Side-chain edits to a minibinder against a fungal CBF/NF-Y histone-domain protein

The target is a transcription factor CBF/NF-Y/archaeal histone domain-containing protein from Pezizomycotina, possibly a single domain of it.

Target sequence: MEARETAPAFDFEVKEQDRWLPIANVARIMKNALPENAKIAKEAKECMQECVSEFISFITSEASEKCQQEKRKTVNGEDILFAMTSLGFENYSEALKIYLAKYREVSIL

Starting binder sequence: PNKEELTPKEWPRARLEALFNLAIRVILLKARPDDPATPEEIQDAIQEGQDFLERYGGDFPRMAKIVRKLIRMLRQ

This is the structural model for those sequences.
């Protein structure tokens, strides 16, 4: 009776072909993490952008797989956090939970 | 270390960590204008990249492409 949902996979495939983070945003984040006088080559920015894309794709794919098994079509932030913890990125997941809690507190106040 | 007993899901994590650690290492070595990387630091990073390619490069062409770019940066 329940029809199979394919829309989430369709949307993800389209976004996978696009760059998730503009290279200027990647460069800004890298510059903030490096010494003030550091020079970051364009190829280094592109490599980091590609690495981040691989990380996001990996986490999102695991979260999407779980959603498909549960017959849900939307991957939310808690699905992402759960996938990160399940894949062994619990340190990153804990940091994001703290950030999310602070964001919600600011939004309510 | 704790990565020696990886589960199938932990293998992708180990691969991603190796990719990121190499990328960060290369970027930091090349972004030191007042303290240039030594030949030993450069060669060690190249070897780490070559080890990645031997272990993962055949099965993960996108990551292999990234690592080859990182090695190329080190040789410049």
């Amino acid at each position: 009776m329940e029809a199979r949902e394919t829309a989430p996979a369709f949307d993800f495939e389209v976004k996978e072909q696009d760059r998730w983070l503009p290279i200027a945003n990647v460069a800004r984040i890298m510059k903030n993490a490096l010494p003030e006088n550091a020079k970051i080559a364009k190829e280094a920015k592109e490599c980091m952008q590609e690495c981040v894309s691989e990380f996001i794709s990996f986490i999102t794919s695991e979260a999407s797989e779980k959603c498909q098994q549960e017959k849900r079509k939307t991957v939310n932030g808690e699905d992402i956090l759960f996938a990160m913890t399940s894949l062994g990125f619990e340190n990153y997941s804990e940091a994001l939970k703290i950030y999310l809690a602070k964001y919600r507190e600011v939004s309510i106040l | 270390p704790n990565k020696e007993e990886l589960t199938p899901k932990e293998w992708p994590r180990a691969r991603l960590e190796a990719l990121f650690n190499l990328a960060i290492r290369v970027i930091l070595l090349k972004a030191r204008p007042d303290d240039p990387a030594t030949p030993e630091e450069i060669q060690d990073a190249i070897q780490e990249g070559q080890d990645f390619l031997e272990r993962y490069g055949g099965d993960f062409p996108r990551m292999a492409k990234i690592v080859r770019k990182l090695i190329r940066m080190l040789r410049q």

All structures and all effects on binding described here are computed predictions, not measurements.

1. Variant L16A has lower predicted target affinity than the current lead, which is the starting binder. In the lead, L16 sits in the binder's first helix and packs against target E54 and F58. With alanine there, no reliable bound arrangement is obtained, so new contacts cannot be described. A methyl group is probably too short to cover the aromatic ring and the aliphatic part of the glutamate that leucine reaches. L16 is retained.

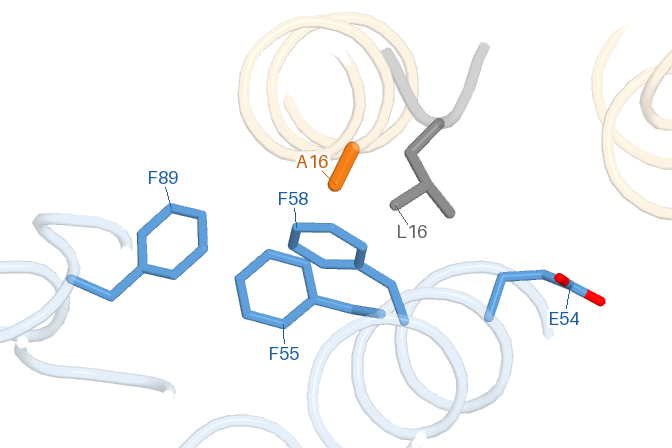
The L16A site with target E54, F55, F58 and F89, showing the old side chain in gray, the new one in orange and target residues in blue. Dashes in these pictures mark polar contacts in a single prediction; some don't hold up in repeat predictions, and the text doesn't count them.

2. The binder bearing L28R is predicted to engage the target about as tightly as the current lead does. L28, further along the first helix, only grazes target L34, a loop residue. Arginine packs against L34, as its long aliphatic stem allows. Elsewhere, binder L16 gains contact with target F55, while binder I27 loses contact with target M48. These gains and losses may offset each other, and the lead is unchanged.

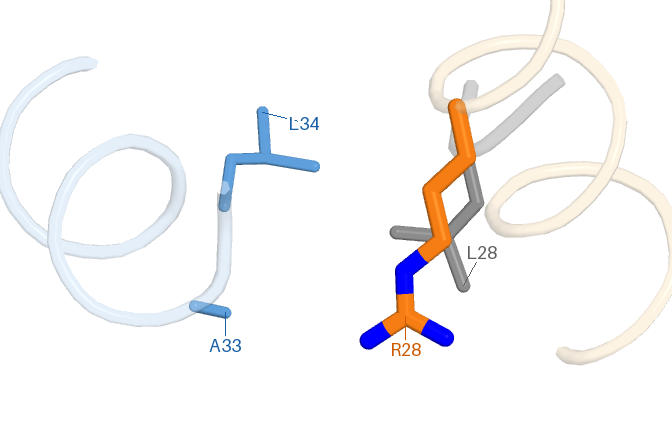
The L28R site with target A33 and L34.

3. With L19F in place, the target is predicted to be engaged worse than by the current lead. Binder L19 lies about one helical turn from L16 and packs against target C51. The phenylalanine variant cannot be placed on the target with confidence. Since both side chains are hydrophobic, the likely difficulty is shape: a rigid ring may not fit where leucine meets the small cysteine. The edit is discarded.

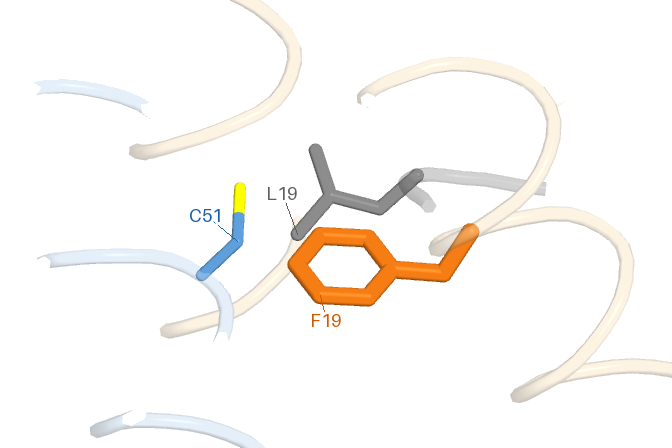
The L19F site with target C51.

4. The variant combining L16M, L19G, F20K and R62Y has lower predicted affinity than the current lead. All of these positions contact the target in the lead. L16 rests on target E54 and F58, L19 on C51, and F20 on C51, V52 and F55, while R62 in the binder's third helix forms a salt bridge with E54. The variant yields no dependable model of the complex. Glycine removes a side chain and tends to destabilize helices, lysine brings charge to a nonpolar patch, and tyrosine cannot form the salt bridge. Any of these could contribute, as could the methionine, and none of the edits is kept.

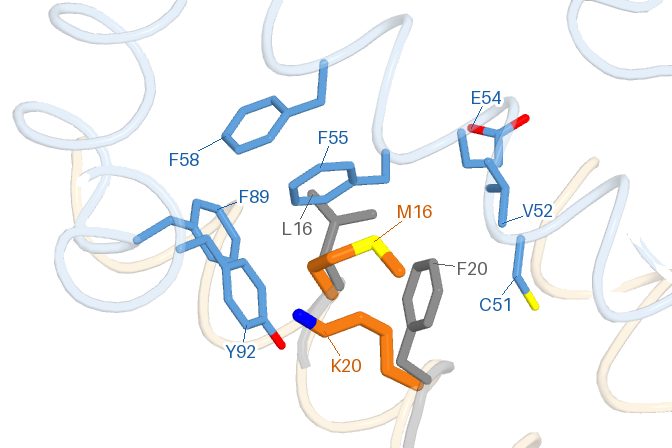
The F20K and L16M sites, with the variant laid onto the earlier design's pose, beside target C51, V52, E54, F55, F58, F89 and Y92.

5. The binder bearing P12K, I24N, L28R and K65R is predicted to engage the target more tightly than the current lead does. In the first helix, K12 packs against target F58 as proline did, and N24, like the isoleucine before it, only brushes target M48. R28 again turns a glancing contact with target L34 into packing. In the third helix, neither lysine nor arginine at position 65 holds a steady target contact in this comparison. L28R made no clear difference alone, so the gain presumably involves the other edits or their combination, but the contacts do not reveal how. All four edits are carried forward in the new lead.

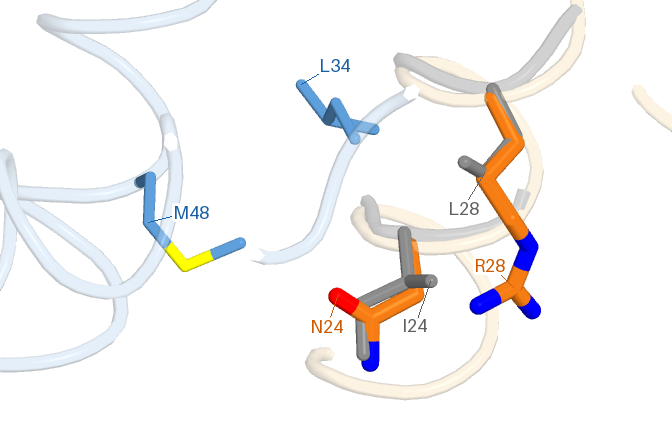
The L28R and I24N sites with target L34 and M48.

6. With L16K in place, predicted engagement of the target is worse than with the current lead. In this lead, L16 packs against target E54, F58 and F89. Lysine keeps the F58 contact and forms a salt bridge with E54, but no longer packs on F89. Binder F20 also loses target C51 and V52, and binder M63 loses E54, although I27 gains contact with target A44. The new charge pair apparently does not make up for the disturbed nonpolar packing around it. Leucine stays.

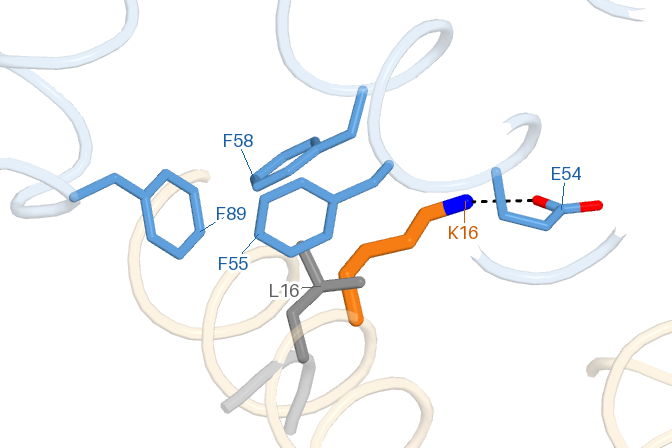
The L16K site with target E54, F55, F58 and F89.

7. Variant F20L is similar to the current lead in predicted affinity. In the first helix, F20 packs against target C51, V52 and F55, and the smaller leucine keeps C51 and F55 while giving up V52. Binder L16 picks up F55, and binder M63 loses target E54. An aromatic ring therefore seems dispensable here, at least when another hydrophobic side chain replaces it. With no clear gain, the lead keeps F20.

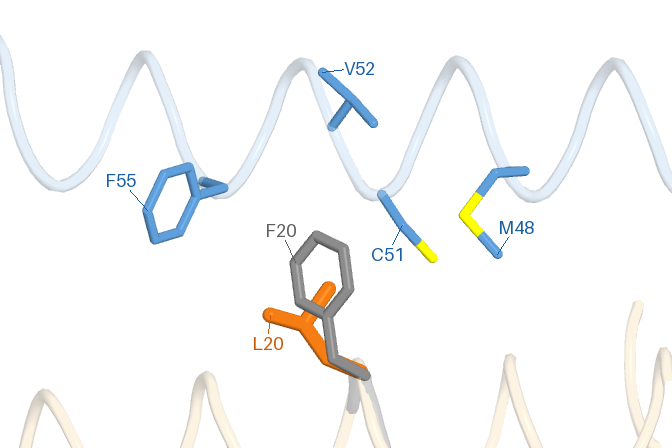
The F20L site with target M48, C51, V52 and F55.

8. The binder bearing L16Y is predicted to engage the target less tightly than the current lead does. Tyrosine still packs against target E54 and F58 but lacks leucine's contact with F89, which binder E17 now touches. Binder R13 loses both its packing on target G88 and its hydrogen bond to that residue's backbone, suggesting that the larger ring shifts this end of the helix. Taken with the alanine and lysine results, this points to a site that prefers a medium-sized aliphatic side chain. The edit is not adopted.

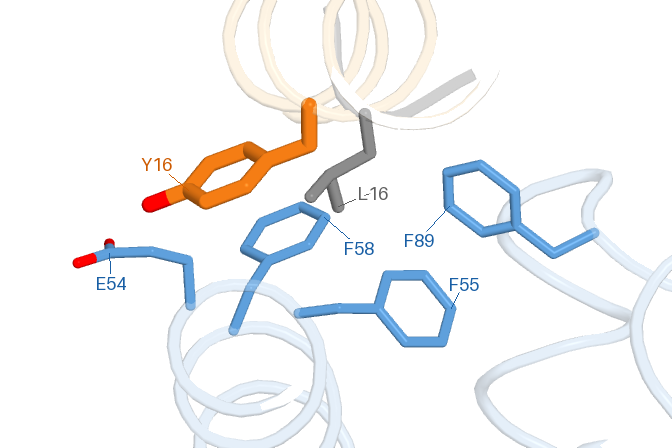
The L16Y site with target E54, F55, F58 and F89.

9. With M73L in place, the target is predicted to be engaged about as well as by the current lead. M73, near the end of the binder's third helix, packs against target E43 and A44, and leucine does the same. The neighboring binder residue R72 loses its salt bridge with E43, while L16 gains contact with target F55. The two similarly sized nonpolar side chains appear interchangeable on this patch, and methionine remains.

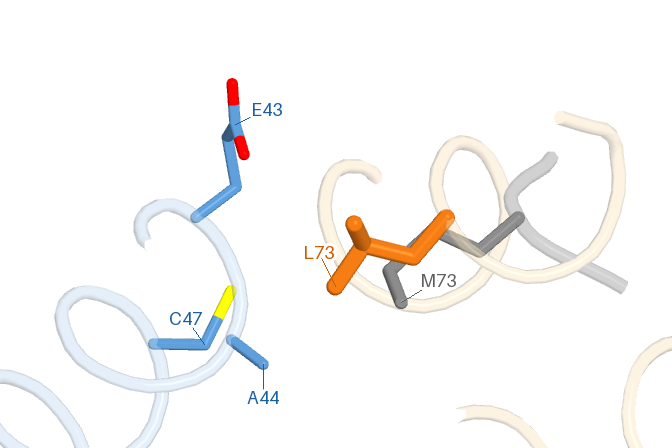
The M73L site with target E43, A44 and C47.

10. Variant P33H has about the same predicted affinity as the current lead. P33 lies in the loop after the binder's first helix and packs against N37 in a target loop. Histidine makes only marginal contact with N37. Weakening this contact has no evident cost, which suggests that the proline contributes little through it. The lead is unchanged.

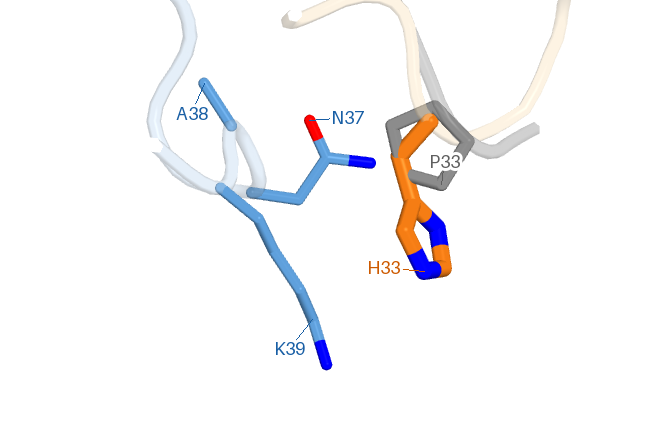
The P33H site with target N37, A38 and K39.

11. The binder bearing F20I is predicted to engage the target about as tightly as the current lead does. Isoleucine makes no persistent target contact, whereas phenylalanine packs against target C51, V52 and F55. As with F20L, binder L16 gains contact with F55, which might compensate in part, although the contacts do not fully explain why so much lost packing is tolerated. A position can evidently touch the target extensively and still accept a substitution. F20 is kept.

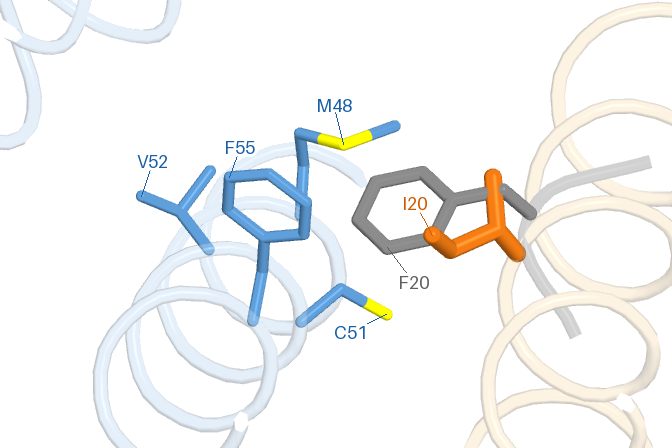
The F20I site with target M48, C51, V52 and F55.

12. With P33V in place, the target is predicted to be engaged better than by the current lead. The binder's loop changes partners at this position: proline packs against target N37, whereas valine packs against target K39. A small branched side chain is well suited to lie along the aliphatic stem of a lysine. Histidine also removed the proline but brought no gain, so the benefit probably comes from valine's own fit more than from simply freeing the backbone. P33V joins the lead.

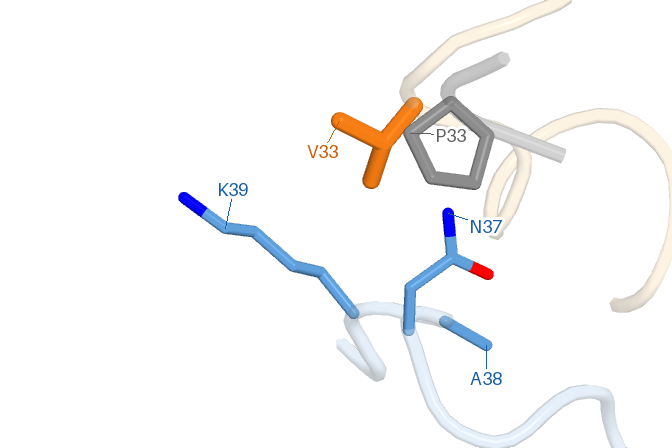
The P33V site with target N37, A38 and K39.

13. Variant Q76R is similar to the current lead in predicted affinity. Q76, the binder's last residue, makes only slight contact with target E43, and arginine forms a salt bridge with it. The charges are complementary, but an ion pair at a chain end is likely to be mobile and to compete with water, which may explain its lack of effect. The edit is not carried forward.

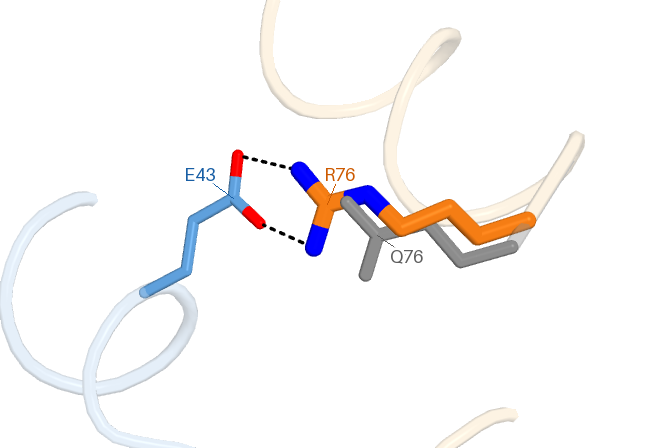
The Q76R site with target E43.

14. The binder bearing D34H is predicted to engage the target about as tightly as the current lead does. Binder D34, next to V33 in the loop, forms a hydrogen bond with target N37, while histidine merely skims that residue. The bond seems to be worth little by itself, perhaps because water can satisfy the same polar groups. The lead retains D34.

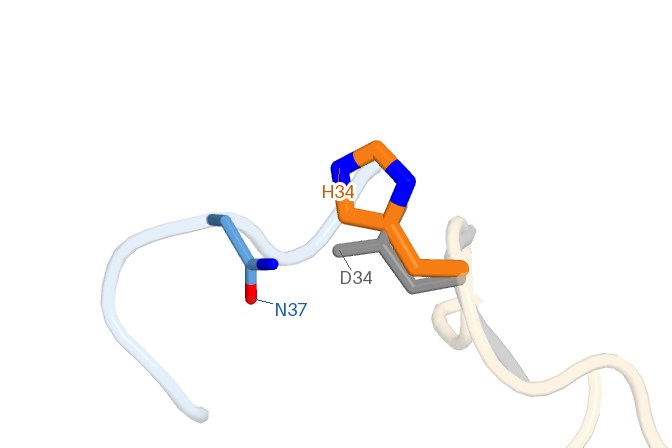
The D34H site with target N37.

15. With A31S, V33G, R55E and M63R in place, the target is predicted to be engaged far worse than by the current lead. Binder A31, at the end of the first helix, forms a backbone-to-backbone hydrogen bond with target K39, whereas S31 only grazes target L34, A38 and K39. Glycine at position 33 loses valine's packing on K39, and binder D34 loses its hydrogen bond to N37. Position 55, in the second helix, has no stable target contact before or after. In the third helix, R63 keeps methionine's packing on target E54 and adds a salt bridge. Release of the target loop is a plausible cause of the large drop, but the edits are not separated, and the charge changes could also disturb the binder's fold. All are discarded.

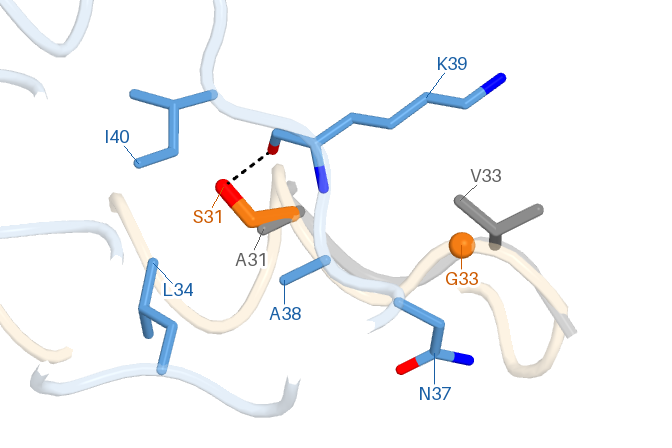
The A31S and V33G sites with target L34, N37, A38, K39 and I40.

16. Variant R15A has higher predicted affinity than the current lead. Position 15 lies in the first helix beside L16, and neither arginine nor alanine makes a lasting contact with the target, so the contacts do not explain the gain. Alanine may stabilize the helix or relieve repulsion among nearby basic binder residues such as K12 and R13. R15A is carried forward.

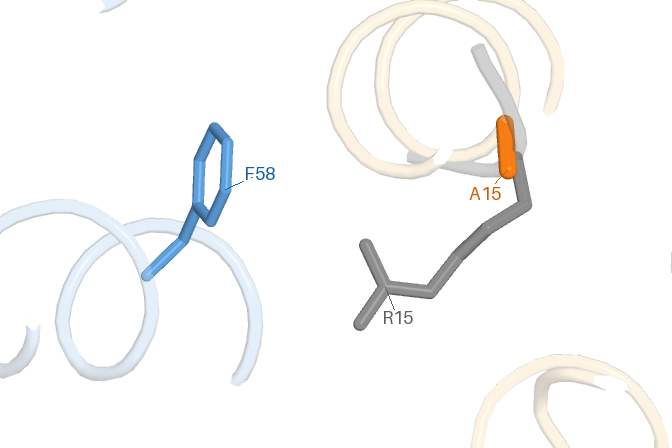
The R15A site with target F58.

The best design is candidate 16, which carries P12K, R15A, I24N, L28R, P33V and K65R. Its predicted binding is far better than that of the starting binder, and its interface is modelled with confidence.

Final binder sequence: PNKEELTPKEWKRAALEALFNLANRVIRLKARVDDPATPEEIQDAIQEGQDFLERYGGDFPRMARIVRKLIRMLRQ

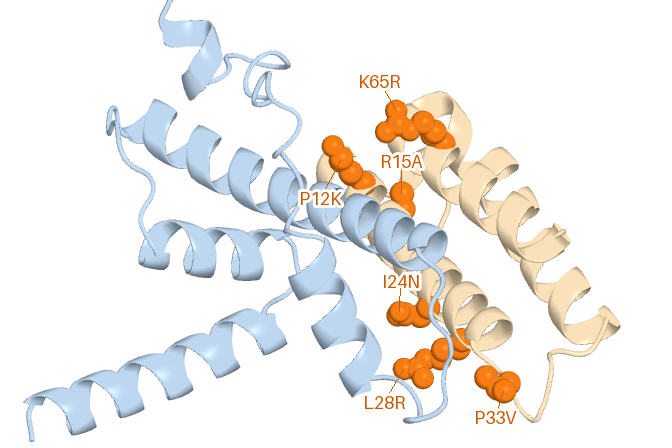
The whole final complex, with the target in pale blue, the binder in pale orange and side chains that differ from the start as orange spheres.

The predictions favor a binder that lays nonpolar side chains along the target helix containing C47, C51, F55 and F58. Binder position 16, against target E54, F55 and F58, does best with leucine, ahead of small, charged or aromatic replacements. Position 19, on target C51, likewise favors leucine over phenylalanine. Position 20 accepts phenylalanine, leucine or isoleucine, and position 73 accepts methionine or leucine. Binder I27, I66 and L70 extend the nonpolar surface, although they are not varied here.

Around this core, the final model pairs basic binder residues with target glutamates: K9 with E62 and E65, R62 with E54, R65 and K69 with E50, and R72 with E43. Their individual worth is not isolated. At one end of the first helix, binder K12 and R13 rest on target F58, and R13 also bonds to the backbone of target G88. At the other end, binder R28 packs on target L34 and bonds to the backbone of target A33, while binder A31 and V33 hold target K39. The predictions favor valine at position 33 and alanine over arginine at the noncontacting position 15. They argue against changing the size or polarity of L16, enlarging L19 or giving up the hold on the K39 loop, and none of the candidates that add a salt bridge at position 16, 63 or 76 improves predicted binding.